Substitutions in an antibody Fv modelled against a Flavobacterium YdeI/OmpD-associated family protein

The target was a YdeI/OmpD-associated family protein from Flavobacterium, possibly a single domain of it, with the sequence: MIHLAPDESTYGMPISEEFQEVLASDPEGSDWFHQLTPGKQRSLLHVINKIKSSQLKIQRSFVILEHLKRQQGKLDYQILNQDIKAFNEKMSL

The starting Fv, numbered sequentially along its heavy chain (HC) and its light chain (LC), was: VH: EVKLVESGPELKKPGETVKISCKASGFTSTGKNINWVKQAPGKGLKWMGWINTKTGKPTYADDFKGRFAFSLETSASTAYLQINNLKNEDTATYFCARSLPRLPHLDYWGQGTTLTVSS VL: DIVMTQAPATLSVTPGDRVSLSCRASQSVDSFLYWYQQKSHESPRLLLKYVVFRASGIPSRFSGSGSGSDFTLTINSVEPEDVGMYYCQNGDQDSITFGGGTKLEIK

All structures and binding effects described here were computed, and experiments would be needed to confirm them.

The first mutant, LC Y50→D, was predicted to weaken binding relative to the starting design, which served as the initial reference. The tyrosine had rested against target I58, Q59, F62 and F87, with hydrogen bonds to Q59 and the Q55 backbone. Aspartate kept only a hydrogen bond to Q55 and contact with F62. LC F32 also lost target I58, and LC K49 lost its hydrogen bond to the target S25 backbone. A short, charged side chain probably covered this largely hydrophobic patch poorly.

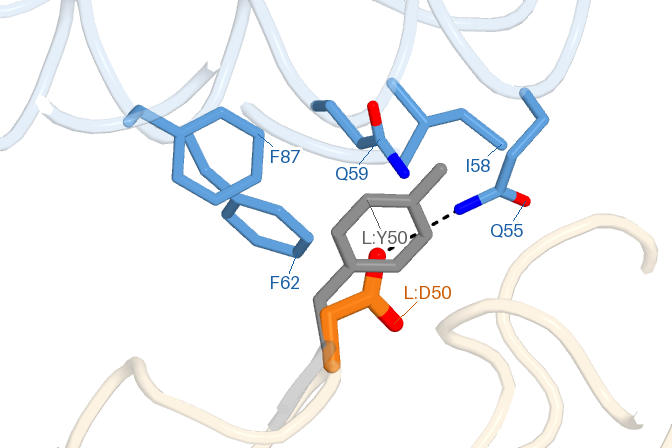
LC Y50→D is shown near target Q55, I58, Q59, F62 and F87, with the old side chain in gray, the new one in orange and target residues in blue. Dashes in these pictures mark polar contacts in a single prediction; the discussion ignores those that don't recur across predictions.

Together, HC L100→I and LC F53→S were predicted to diminish binding sharply. In the reference, HC L100 lay against target E21, A24 and S25, and LC F53 against target F62, V63, E66 and F87. The mutant could not be placed reliably on the target, so its contacts were unknown. Removing an aromatic ring from a hydrophobic cluster was a plausible cause, but the two substitutions could not be separated here.

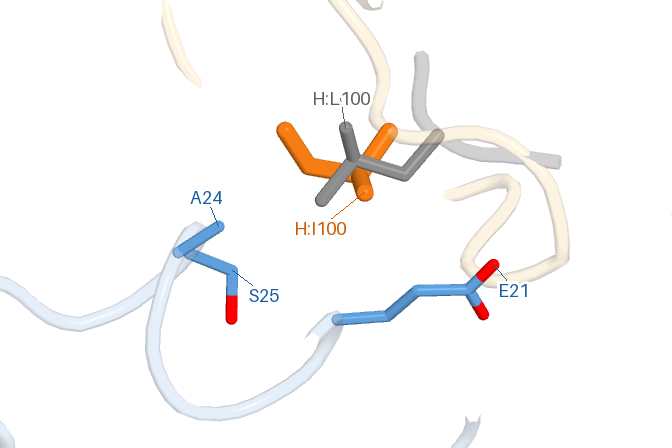
HC L100→I is shown with target E21, A24 and S25.

HC L100→H was predicted to weaken binding greatly. Histidine touched target E21 but no longer reached A24 or S25. Nearby HC R102 lost its packing against target E17 and E18 and its backbone hydrogen bond to E21, although LC G66 gained a backbone hydrogen bond to target K90. The flat, polar ring seemed to fit less well than leucine and to unsettle this part of CDR-H3.

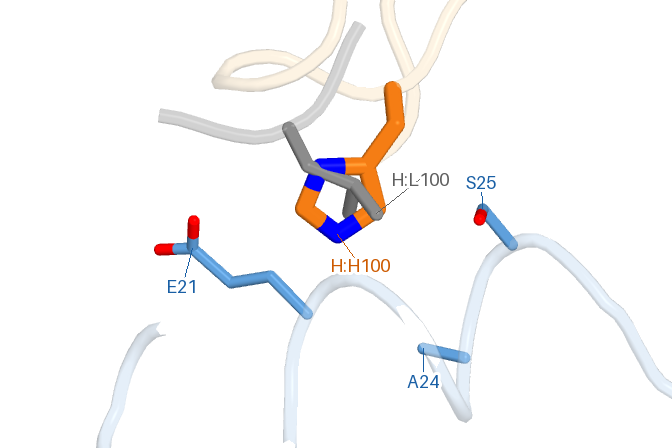
HC L100→H is shown beside target E21, A24 and S25.

The pair HC H105→F and LC Q93→K was predicted to strengthen binding, and this mutant became the reference. Whereas histidine had only grazed target S25 and F62, phenylalanine packed against both, as might be expected of a nonpolar ring next to another aromatic residue. LC position 93 made no stable contact with either side chain. Elsewhere, HC L103 lost target F62, LC D30 lost target Q55 and LC F32 lost target I58. The contacts pointed to HC F105 as the likelier source of the gain, but neither substitution was tested alone.

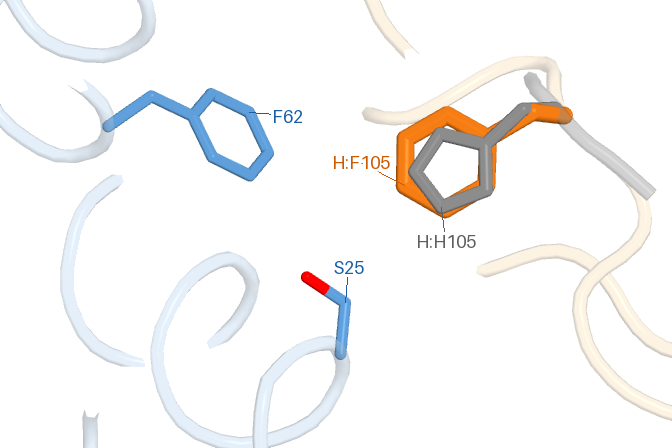
HC H105→F is shown with target S25 and F62.

HC T30→V, in CDR-H1, was predicted to boost binding and was carried forward. Threonine had made no lasting contact, while valine settled against target A24. The two side chains are similar in shape, so exchanging a hydroxyl for a methyl group may simply have given the alanine a more suitable, nonpolar partner.

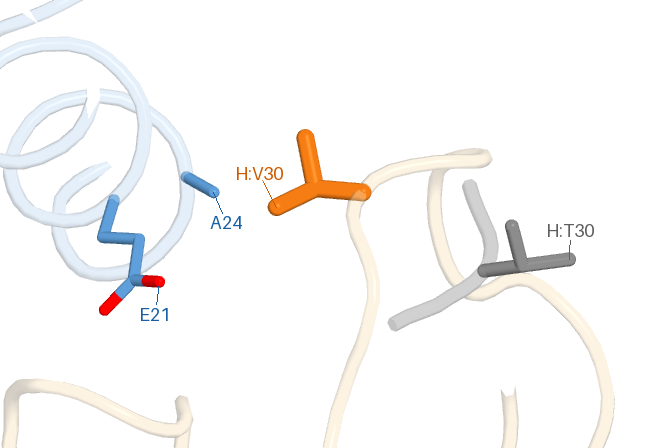
HC T30→V is shown near target E21 and A24, with the old binder laid onto the new pose.

With HC L100→K, binding was predicted to weaken markedly. Lysine kept target A24 and S25 but lost E21, despite its complementary charge. A new salt bridge from HC R102 to target E18 and a backbone hydrogen bond from LC G66 to target K90 did not compensate. As with histidine, the result suggested that this site needed a well-fitting hydrophobic side chain, even beside an acidic residue.

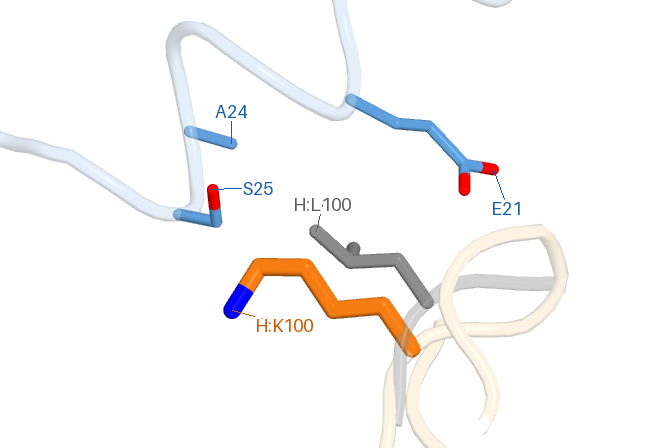
HC L100→K is shown against target E21, A24 and S25.

LC S31→I was predicted to strengthen binding, giving a new reference. Serine had formed a hydrogen bond to target Q59, whereas isoleucine packed against both Q59 and M91. Framework residue LC S67 gave up its packing and its backbone hydrogen bond with target M91. Nonpolar contact with the methionine apparently outweighed these losses, perhaps because exposed hydrogen bonds gain little over bonds to water.

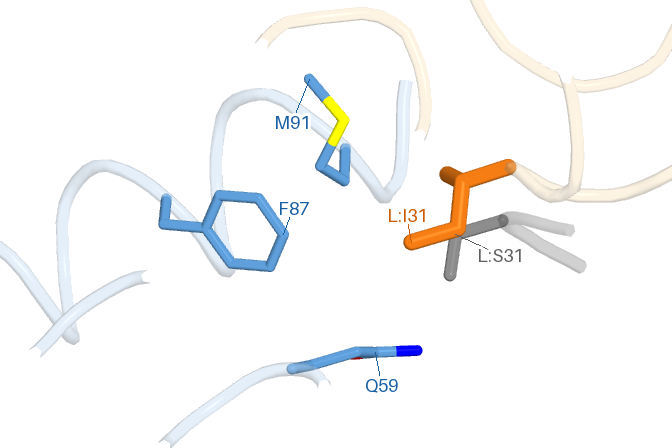
LC S31→I is shown with target Q59, F87 and M91.

HC R102→K was predicted to leave binding essentially unchanged, and arginine was retained. In the current reference it formed salt bridges with target E17, E18 and E21. Lysine kept the first two, along with packing against all three and the backbone hydrogen bond to E21, and LC S67 regained its contacts with target M91. Either long, positively charged side chain therefore appeared to suit this acidic stretch of helix.

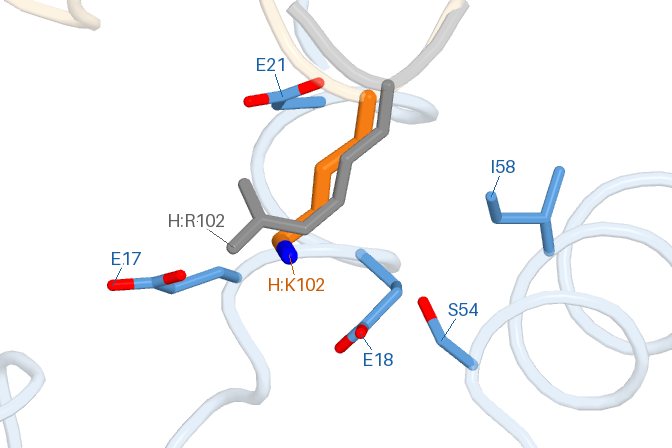
HC R102→K is shown near target E17, E18, E21, S54 and I58.

Combining HC V30→T with HC F105→M was predicted to diminish binding substantially. HC V30 had been in only light contact with target Q20 and A24 in this reference, and threonine made no persistent contact. Methionine merely brushed target S25 and lost F62. The reversion undid an earlier gain, and a flexible chain may have replaced the ring poorly, but the share of each was unresolved.

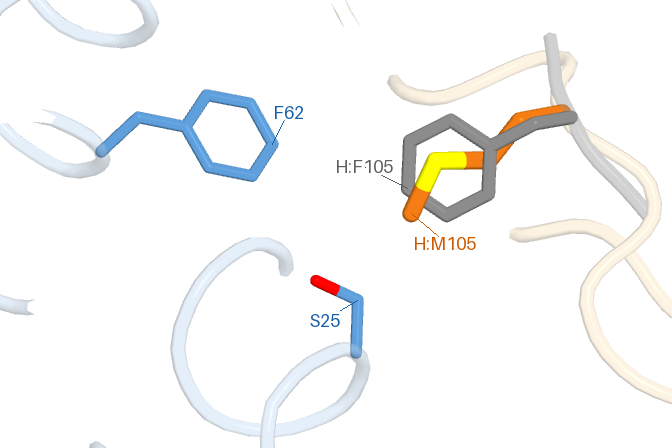
HC F105→M is shown beside target S25 and F62.

The double mutant HC F105→T, LC Y50→T was predicted to weaken binding severely. HC T105 lost both target S25 and F62. LC T50 kept target F62 but not I58, and LC F53 lost target V63. Replacing two aromatic neighbours of target F62 with small polar residues probably left the hydrophobic patch underpacked, although their separate effects were unknown.

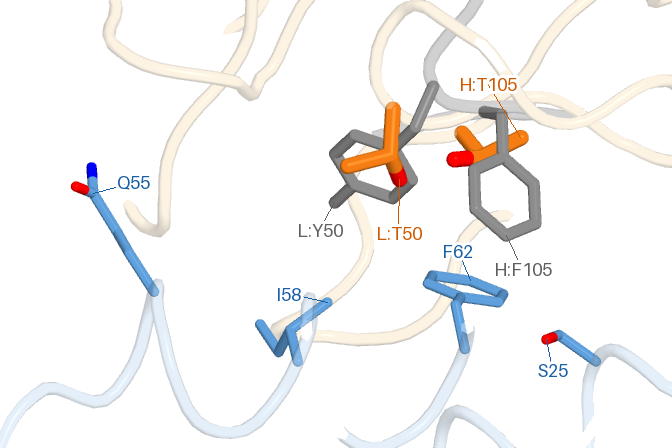
LC Y50→T and HC F105→T are shown with target S25, Q55, I58 and F62.

HC D107→S with HC Y108→W was predicted to diminish binding. The original residues had made marginal contact with target S25 and P27, respectively, and neither replacement engaged the target steadily. LC S67 regained its hydrogen bond to the target M91 backbone. Such small changes did not clearly explain the result, which might have reflected altered support at the base of CDR-H3.

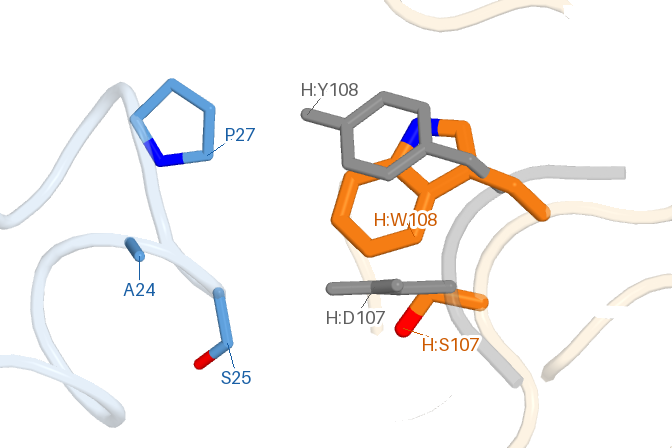
HC D107→S and HC Y108→W are shown near target A24, S25 and P27.

For LC Y50→W, the prediction was that binding would weaken. Tryptophan kept the tyrosine's packing on target I58 and F62 and added Q55, while HC V30 packed against target A24 again. However, LC F53 lost target V63. The larger ring may have disturbed its neighbours, which, with the aspartate result, suggested that tyrosine was close to the size this site preferred.

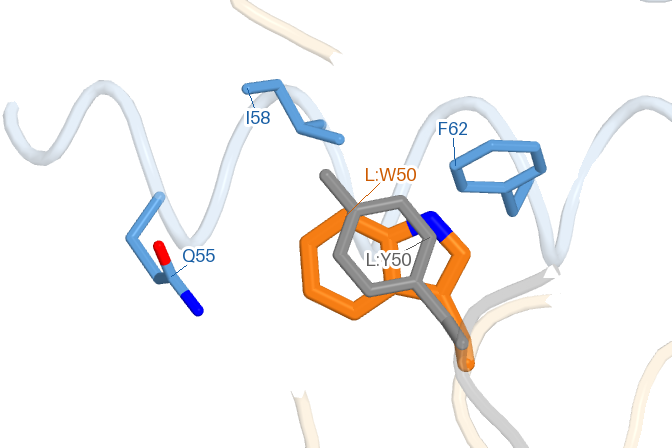
LC Y50→W is shown against target Q55, I58 and F62.

LC F32→K was predicted to boost binding and was adopted into the reference. Phenylalanine had packed against target Q55, which lysine scarcely reached, and LC S67 recovered its hydrogen bond to the target M91 backbone. The contacts did not account for the gain, since that bond had also returned in mutants that did not improve.

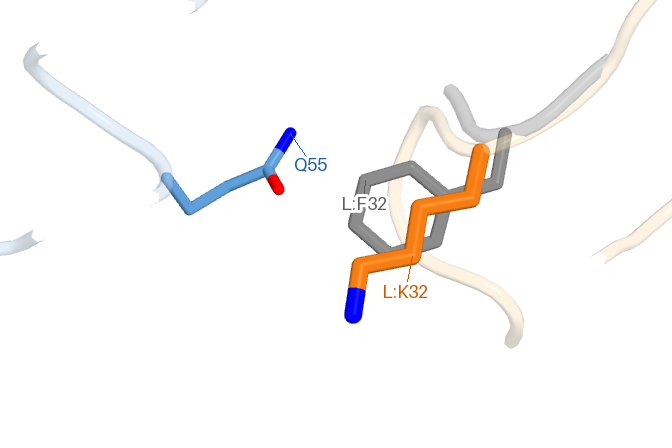
LC F32→K is shown with target Q55.

On its own, HC L100→I was predicted to weaken binding. Isoleucine touched the same target residues as leucine, E21, A24 and S25, so the cause may have been a subtler effect of branching closer to the backbone. The loss was smaller than when LC F53→S accompanied it, suggesting that removing that ring had added to the cost, although the reference had since changed.

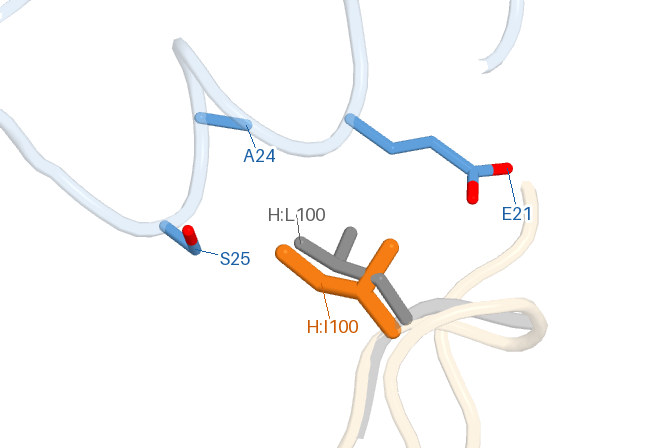
HC L100→I is shown beside target E21, A24 and S25.

HC T28→N together with HC L103→K was predicted to diminish binding drastically. HC T28 had only skimmed target A24, whereas HC L103 had nestled against target E21, V22 and I58. No dependable model of the mutant complex was obtained. Placing a charge against valine and isoleucine was the more plausible cause, but it was not tested separately.

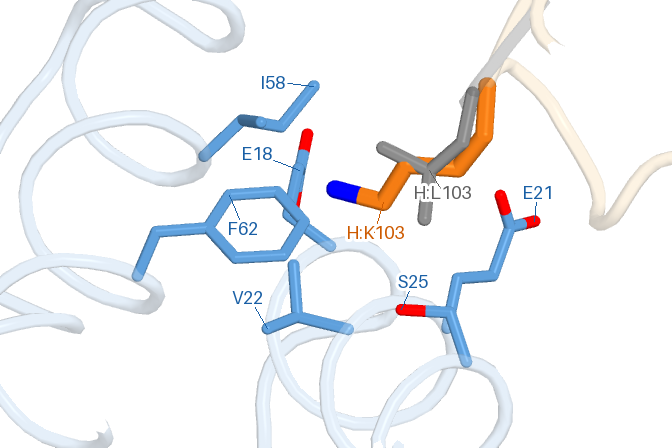
HC L103→K is shown near target E18, E21, V22, S25, I58 and F62, with the mutant laid onto the earlier design's pose.

The best design carried HC T30→V and H105→F with LC S31→I, F32→K and Q93→K. It was predicted to bind far more strongly than the starting Fv, and its interface was modelled with confidence.

Its sequence was: VH: EVKLVESGPELKKPGETVKISCKASGFTSVGKNINWVKQAPGKGLKWMGWINTKTGKPTYADDFKGRFAFSLETSASTAYLQINNLKNEDTATYFCARSLPRLPFLDYWGQGTTLTVSS VL: DIVMTQAPATLSVTPGDRVSLSCRASQSVDIKLYWYQQKSHESPRLLLKYVVFRASGIPSRFSGSGSGSDFTLTINSVEPEDVGMYYCQNGDKDSITFGGGTKLEIK

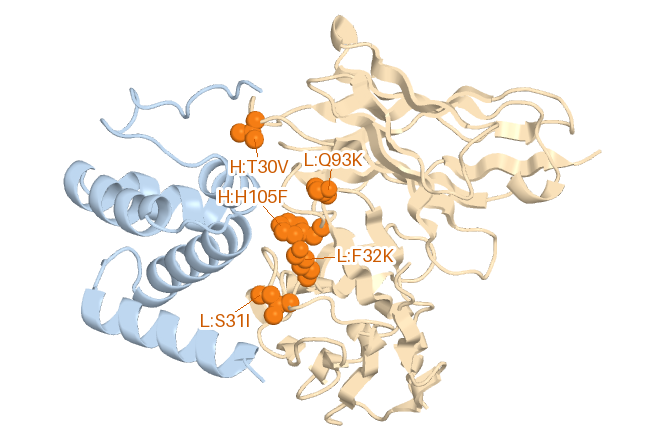
The whole final complex is shown with the target in pale blue, the binder in pale orange and the side chains that differ from the start as orange spheres.

Overall, the predictions favored aromatic cover of the helical target patch formed by I58, F62, V63 and F87, supplied by LC Y50, LC F53 and HC F105. They favored aliphatic residues around it: HC L100 and V30 at target A24, HC L103 at target V22 and I58, and LC I31 alongside LC V51 and V52 at target M91. Arginine or lysine at HC 102 suited the acidic target residues E17, E18 and E21, and lysine was preferred to phenylalanine at LC 32 for reasons that remained unclear. The predictions argued against replacing HC L100, even with isoleucine, and against aspartate or tryptophan at LC 50. On the less direct evidence of double mutants, they also disfavored removing the rings at HC 105 and LC 53 or placing a charge at HC 103.